# Minibinder mutations at the surface of glucose-1-phosphate thymidylyltransferase

The target was a bacterial glucose-1-phosphate thymidylyltransferase, possibly a single domain of it.

Target sequence: MDSSGSGAFDPAAYLADLSVLLPHARGHATPWALTAGLVAILRAHLAGLGPDYRIDGEIAIHRQAAIEPHAVIKPPCVVGPGCFVGSFAYLRGGVFLADGAAVGPSVEVKSSILLKGAKIAHLSFVGDSLIGSGVNIEAGAMLANHRNERAEKEISVAIDGVKRRTGVEKFGALVGDRSRIGANAVLAPGTILAPDSIVARLALVDQDDGAPAR

Starting minibinder, 93 residues: GDDDDDEEDEEEKKELIAAIREALEKFEADPEAITGEDASNLQYILAKLAQVLKKDPKKKATVAKMASIALDMYAKGENGFAELFAMLDELAR

Co-folded model of the target and the binder:
Amino acid sequence: MDSSGSGAFDPAAYLADLSVLLPHARGHATPWALTAGLVAILRAHLAGLGPDYRIDGEIAIHRQAAIEPHAVIKPPCVVGPGCFVGSFAYLRGGVFLADGAAVGPSVEVKSSILLKGAKIAHLSFVGDSLIGSGVNIEAGAMLANHRNERAEKEISVAIDGVKRRTGVEKFGALVGDRSRIGANAVLAPGTILAPDSIVARLALVDQDDGAPAR
Amino acid sequence: GDDDDDEEDEEEKKELIAAIREALEKFEADPEAITGEDASNLQYILAKLAQVLKKDPKKKATVAKMASIALDMYAKGENGFAELFAMLDELAR
Repeated sequence: MDSSGSGAFDPAAYLADLSVLLPHARGHATPWALTAGLVAILRAHLAGLGPDYRIDGEIAIHRQAAIEPHAVIKPPCVVGPGCFVGSFAYLRGGVFLADGAAVGPSVEVKSSILLKGAKIAHLSFVGDSLIGSGVNIEAGAMLANHRNERAEKEISVAIDGVKRRTGVEKFGALVGDRSRIGANAVLAPGTILAPDSIVARLALVDQDDGAPAR
Repeated sequence: GDDDDDEEDEEEKKELIAAIREALEKFEADPEAITGEDASNLQYILAKLAQVLKKDPKKKATVAKMASIALDMYAKGENGFAELFAMLDELAR
């Protein structure tokens, strides 16, 4: 079994602005290490925020963000300039919204990063995921984060056709910059999408056939 | 082989049905605790079941109806548990 360090993951190939927008993520070698460590990353990020943010405990909301009534925001959370958080949205488990990101009404975001201008339309779920700049997730799309259907709960991912074990039981997706996720599409846990990917409406994306890792 | 694929599909079908039943039983015991994460993971299992049932259009259509009902329960607070369990029992036959 090769170590996870061979063929090192290059975040810039998928998420061009990640290191600039969230520099404390730089010490995390894989997407699933990043989402698992997101609470600590956000706590470090919060310490450097200036007066353009209204900060209450571990929740920082930029003064140019728009938060609709009845949104529920759990700490730690950073909501950047120009962001929108719709009515009854539920943000929990560590959430970072970069400049201009939008979370639609009744959307649940858990332990995830939305980069510049990423948009999640109403009723969608995004958990334990990294969402690239300019990504559009249409209404009702579900980025599943757990293998409820298997006795073996560890998430595996496929990178360049090679299946790799993650060591975690919760991880959703890496959605590369500018990708479009169609309405009511379902991404299986461990989905890795290159920049500019298009997922059809109602599609199931499942990159893990259940075979042992090579 | 061809018959081996049918046995694997039938076993995967049984596993998926069991996972759906477990999820629905948990949700029915505490409907107010259902989260978007729960809904998302259920939609994922239903999508997998539909894929396994691709050669049975009637059962595949039943799974599509289940997915719609489950989403309405989460999004709109509608009570659909009795219908979902009945559909699941039908699929298990």

The target site spanned strands and loops. It combined charged residues (Arg92, Glu108, Lys110, Lys170, Asp206), a nonpolar surface (Leu123, Phe125, Met142, Ala144, Val186, Ala188, Pro189, Leu204) and a polar loop from Asn145 to Glu149. The binder met it mainly through helix 2.

All structures and binding effects were computed, and none was tested experimentally. Each candidate was compared with the current lead, initially the starting design. Below, mutated residues belong to the binder and their contact partners to the target.

## Gln43Ile + Ile45Lys

The interface after Gln43Ile + Ile45Lys was plausibly far less stable. In helix 2, Gln43 had rested against Met142, and Ile45 against Asn148 and Glu149. The candidate had no reliable pose, and neither mutation could be singled out.

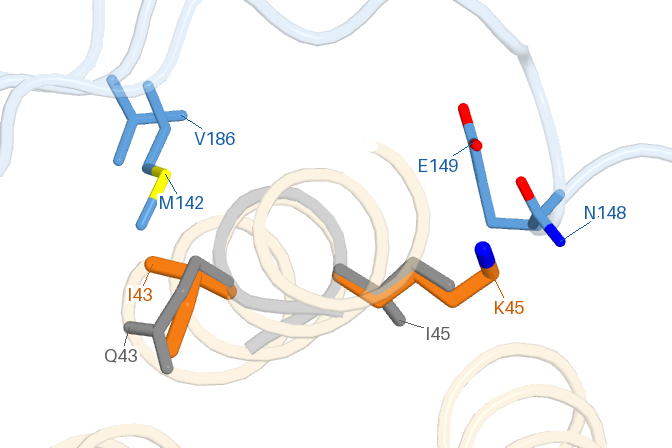
Gln43Ile + Ile45Lys overlaid on the lead's pose, with old side chains gray, new ones orange and target residues, including Met142, Asn148 and Glu149, blue. Throughout, dashed lines are the polar contacts of just the one model drawn; the text goes by what most predictions agree on, which may be fewer bonds.

## Ser40Met

On this prediction, Ser40Met would make binding much weaker. The small helix 2 serine had sat against Phe125 and Met142. Methionine gave no dependable pose, suggesting too little room for a long side chain.

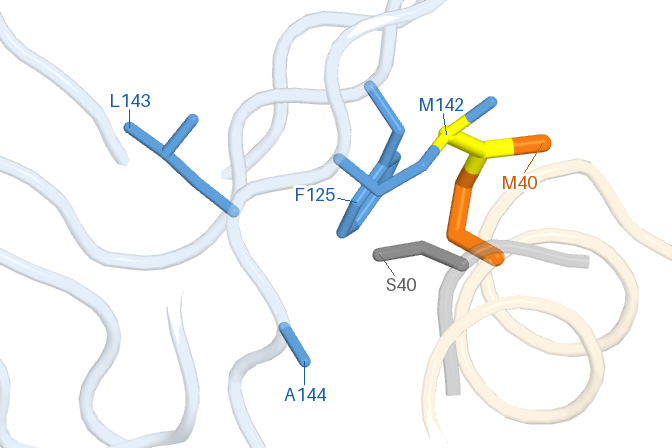
Ser40Met beside target Phe125, Met142 and Ala144.

## Glu37Asp + Tyr44Ile

There was reason to expect far weaker binding from Glu37Asp + Tyr44Ile. In helix 2, Glu37 had formed salt bridges with Arg92 and Lys170, while Tyr44 covered the patch around Val186 and hydrogen-bonded to Arg147 and Glu149. The pose became uncertain, perhaps through aspartate's shorter reach, isoleucine's branched shape, or both.

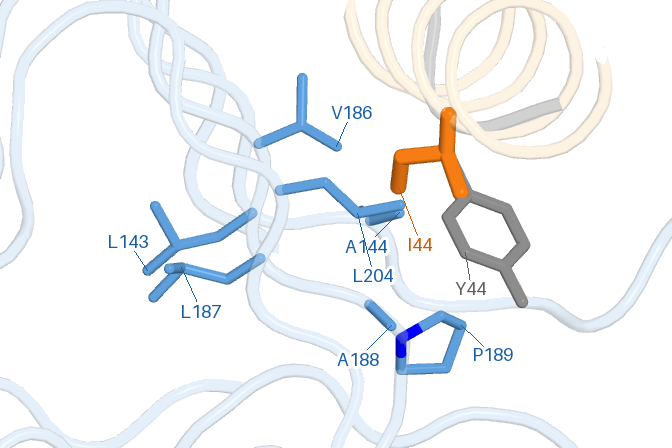
Tyr44Ile overlaid on the lead's pose near target Ala144, Val186 and Pro189.

## Leu16Asn + Tyr44Phe

Swapping in Leu16Asn + Tyr44Phe was predicted to leave a much weaker binder, with no settled pose. Leu16, in helix 1, had leaned on Glu149. The pair made that position polar and removed tyrosine's hydroxyl, and their effects could not be separated.

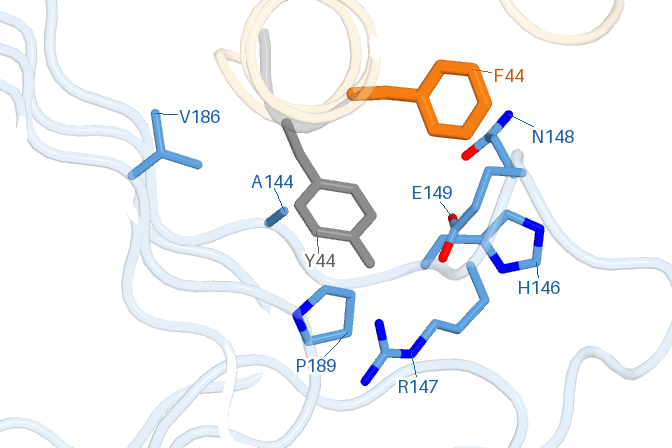
Tyr44Phe overlaid on the lead's pose near target Arg147, Glu149 and Val186.

## Glu22Lys + Leu71Met

The interface after Glu22Lys + Leu71Met was plausibly more stable, and this candidate became the current lead. Position 22, in helix 1, had no persistent target contact before or after. In helix 3, Leu71 had only grazed Met142 and Asn184, whereas the flexible methionine settled against Met142. That packing was a possible explanation, though untested alone.

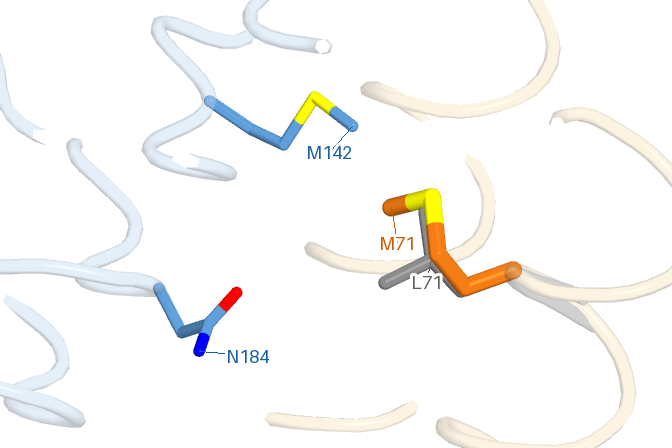
Leu71Met beside target Met142 and Asn184.

## Ser40Glu

On this prediction, Ser40Glu would weaken binding greatly. No reliable pose emerged. Glutamate brought bulk and charge to serine's place against nonpolar Phe125 and Met142, and, as with methionine, crowding was a likely cause.

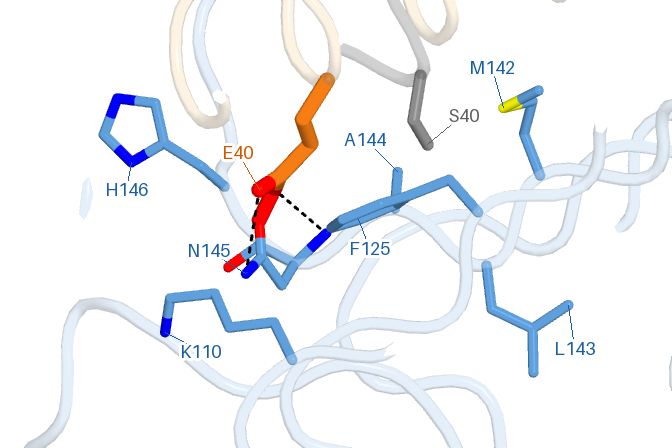
Ser40Glu beside target Lys110, Phe125 and Met142.

## Ala19Lys

There was reason to expect that Ala19Lys made binding much weaker. This helix 1 position lay against Glu149 both before and after, and lysine gained no salt bridge. The binder's Asn41 lost its hydrogen bonds to Asn145, though that need not explain the decline.

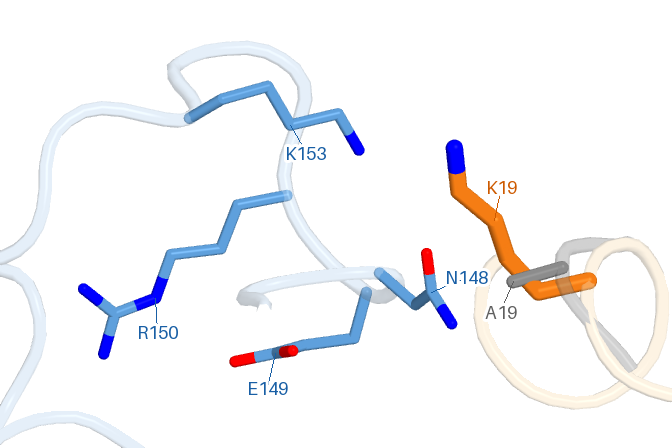
Ala19Lys beside target Glu149, Arg150 and Lys153.

## Leu16Phe + Ala19Leu + Glu37Ala + Ser40Leu

Swapping in Leu16Phe + Ala19Leu + Glu37Ala + Ser40Leu was expected to give a far poorer binder, and its placement was unresolved. The mutations enlarged the helix 1 residues facing Glu149, removed the charge paired with Arg92 and Lys170, and added bulk against Phe125. Any could have contributed.

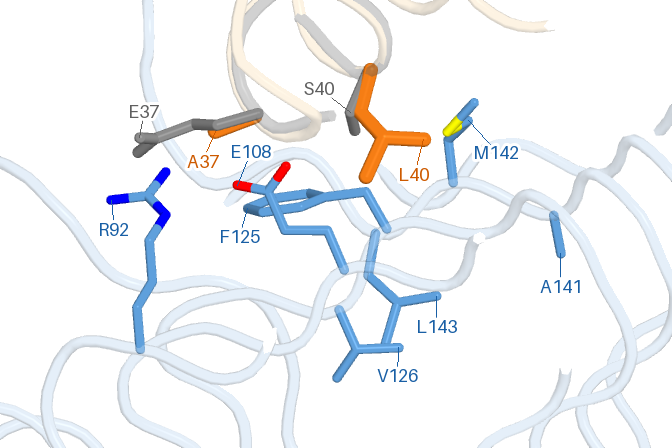
Glu37Ala + Ser40Leu overlaid on the lead's pose near target Arg92, Phe125 and Met142.

## Asn41His

The interface after Asn41His was plausibly much less stable. Asn41, in helix 2, had hydrogen-bonded to Asn145, including its backbone. Histidine yielded no trustworthy pose, possibly because its ring fitted poorly against this loop.

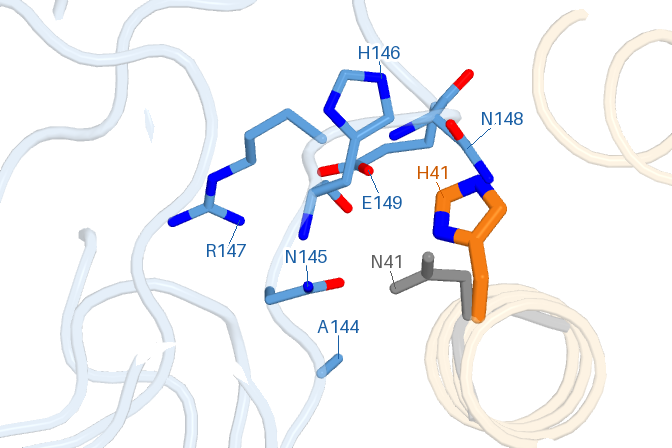
Asn41His overlaid on the lead's pose near target Asn145 and Asn148.

## Ala39Met

On this prediction, Ala39Met would make binding stronger, and it was carried forward. The helix 2 alanine had made no lasting target contact, and methionine only brushed Met142, too little to explain the gain clearly. The binder's Asn41 lost its hydrogen bonds to Asn145 here too, so these appeared dispensable.

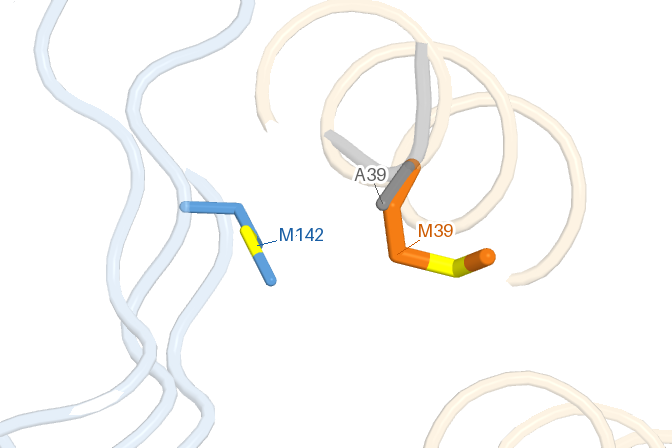
Ala39Met beside target Met142.

## Glu15Arg

There was reason to expect about the same binding after Glu15Arg, which was not retained. The helix 1 glutamate had no regular partner, and arginine skimmed Glu149 without forming a salt bridge. The binder's Gln51 gained packing against Leu204, to no evident benefit.

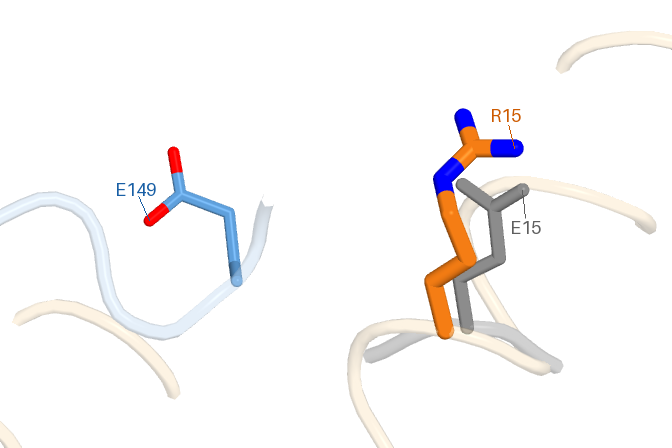
Glu15Arg beside target Glu149.

## Glu7Pro + Ala23Leu + Tyr44Leu + Ile45Thr

Swapping in Glu7Pro + Ala23Leu + Tyr44Leu + Ile45Thr was predicted to leave a stronger binder, which became the current lead. In helix 1, position 7 stayed clear of the target, while Leu23 newly grazed Asn148. Leu44 kept tyrosine's packing against Ala144, Glu149, Val186, Ala188 and Pro189, but lost Leu204 and the hydrogen bonds. Position 45 shifted from Asn148 to Glu149.

Elsewhere in the binder, Asn41 gained packing against Asn148, Ser40 traded a hydrogen bond to the Ala144 backbone for packing, and Lys48 approached the like-charged Arg147. Nonpolar coverage seemed sufficient at position 44 in this setting, but no mutation could be credited alone.

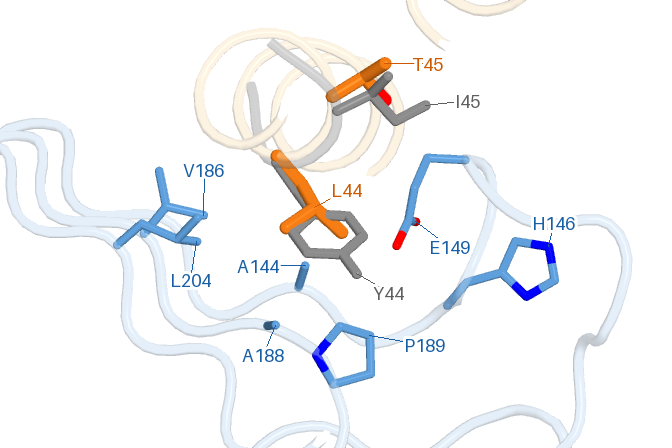
Tyr44Leu + Ile45Thr beside target Ala144, Glu149, Val186 and Pro189.

## Glu37Met + Ser40Ile

The interface after Glu37Met + Ser40Ile was plausibly far less stable, with no credible pose. Methionine could not reproduce glutamate's salt bridges to Arg92 and Lys170, and isoleucine may have crowded Phe125, Met142 and Ala144.

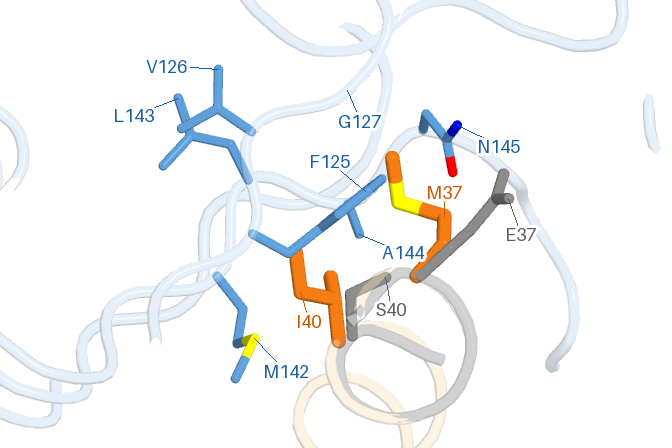
Glu37Met + Ser40Ile overlaid on the lead's pose near target Phe125, Met142 and Asn145.

## Leu16Phe + Leu44Ala

On this prediction, Leu16Phe + Leu44Ala would make binding much weaker. Phe16 kept leucine's contact with Glu149, but Ala44 only just reached Ala144 and Val186, and the binder's Ser40 lost its packing against Ala144. Uncovering the nonpolar patch was the likelier cause, although Phe16 could not be excluded.

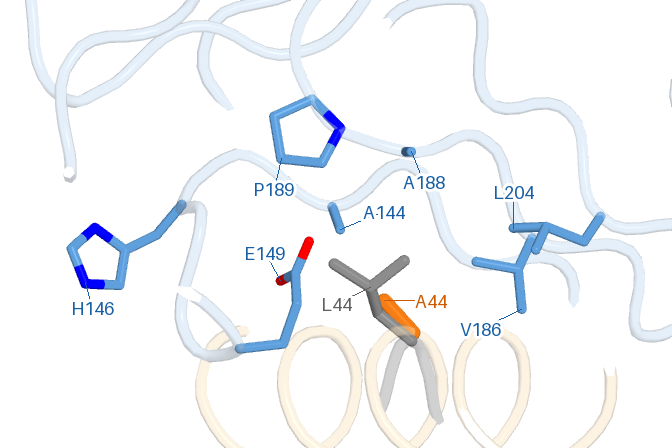
Leu44Ala beside target Ala144, Val186, Ala188 and Pro189.

## Gly36Glu + Met39Glu

There was reason to expect far weaker binding from Gly36Glu + Met39Glu, which left the pose undetermined. The backbone of Gly36, in helix 2, had hydrogen-bonded to Glu108, and Met39 had lightly touched Met142. The new acids may have repelled Glu108 or suited the nonpolar surface poorly.

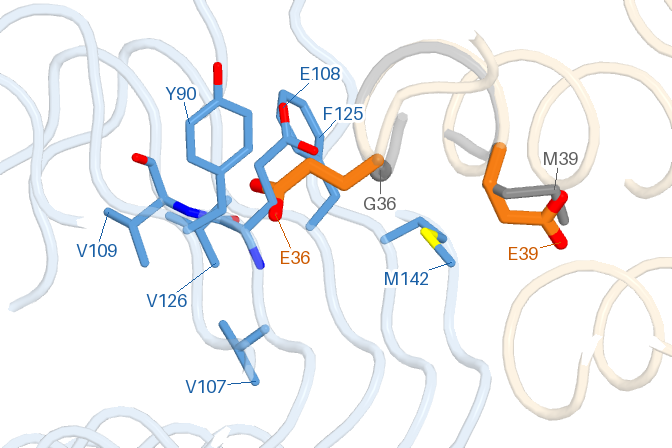
Gly36Glu + Met39Glu overlaid on the lead's pose near target Glu108, Phe125 and Met142.

## Leu23Asn + Glu37Gly + Ser40Glu + Ala47Arg

Swapping in Leu23Asn + Glu37Gly + Ser40Glu + Ala47Arg was expected to leave a much weaker binder, again without a reliable pose. Leu23 had only skimmed Asn148. Glycine removed the salt-bridging side chain, Ser40Glu had already fared badly alone, and arginine put a large charged group where helix 2 met Val186 and Leu204.

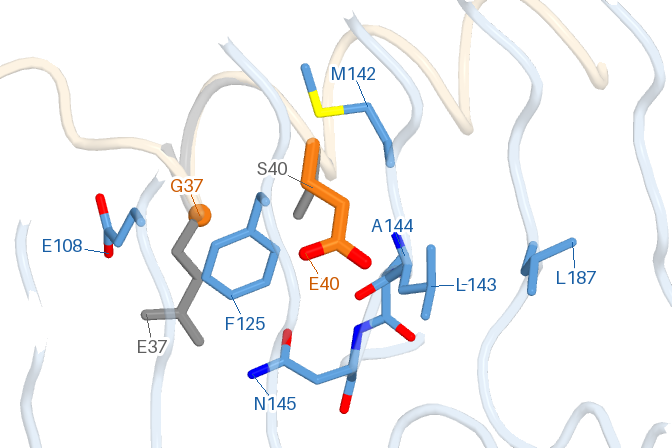
Glu37Gly + Ser40Glu overlaid on the lead's pose near target Glu108, Phe125 and Met142.

## Gly36Val + Glu37Ile + Leu44Phe + Thr45His

The interface after Gly36Val + Glu37Ile + Leu44Phe + Thr45His was plausibly much less stable, and the binder could not be placed reliably. The set added bulk by Glu108, removed the partner of Arg92 and Lys170, and put rings where leucine and threonine had met Glu149. Individual effects were unresolved.

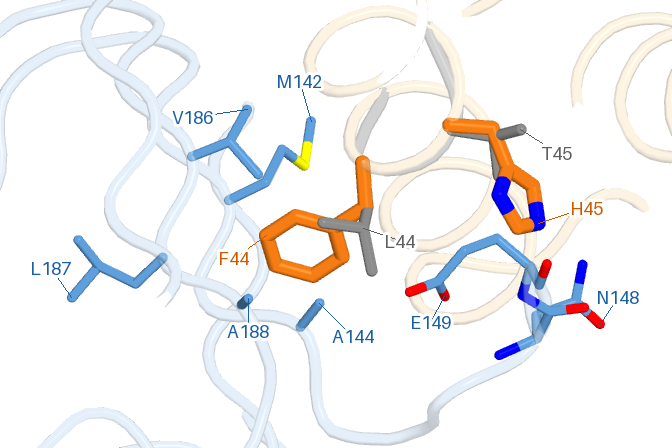
Leu44Phe + Thr45His overlaid on the lead's pose near target Ala144, Glu149 and Val186.

## Leu16Ala + Thr35Ile + Thr45Leu + Lys48Arg

On this prediction, Leu16Ala + Thr35Ile + Thr45Leu + Lys48Arg would weaken binding greatly. Leu16 and Thr45 had rested on Glu149, the loop residue Thr35 had grazed Glu108, and Lys48, in helix 2, had formed a salt bridge with Asp206. No dependable pose remained, and the earlier contacts did not identify a cause.

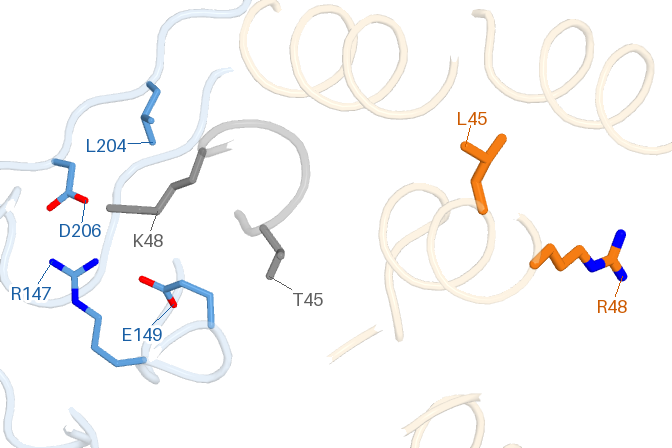
Lys48Arg + Thr45Leu overlaid on the lead's pose near target Arg147, Glu149 and Asp206.

## Final design

The best design carried Glu7Pro + Glu22Lys + Ala23Leu + Ala39Met + Tyr44Leu + Ile45Thr + Leu71Met. It was predicted to bind far better than the start, through a confidently modeled interface.

Final sequence: GDDDDDPEDEEEKKELIAAIRKLLEKFEADPEAITGEDMSNLQLTLAKLAQVLKKDPKKKATVAKMASIAMDMYAKGENGFAELFAMLDELAR

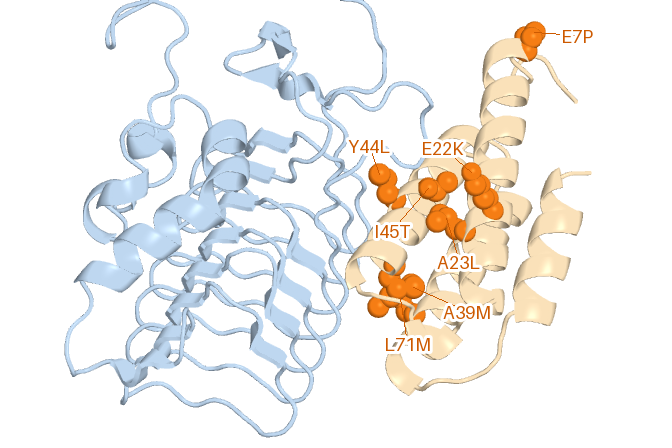
The final complex, with the target pale blue, the binder pale orange and side chains differing from the start as orange spheres.

## What the target wants from a binder

The predictions favored a closely fitted helix 2. Binder position 40 called for a small side chain against target Phe125, Met142 and Ala144, and position 44 for one large enough, such as leucine, to cover target Ala144, Val186, Ala188 and Pro189. Asparagine suited position 41 better than histidine.

They also favored keeping the binder's Gly36 by target Glu108, Glu37 by Arg92 and Lys170, Ala47 by Val186 and Leu204, and Lys48 by Asp206, although these were only changed in combination. Methionine near target Met142 accompanied predicted gains at binder position 39 and, alongside Glu22Lys, at 71.

The clearest changes to avoid were long side chains at binder position 40, histidine at 41 and lysine at 19. Replacing Glu37 or shrinking position 44 to alanine also looked unfavorable, on less direct evidence.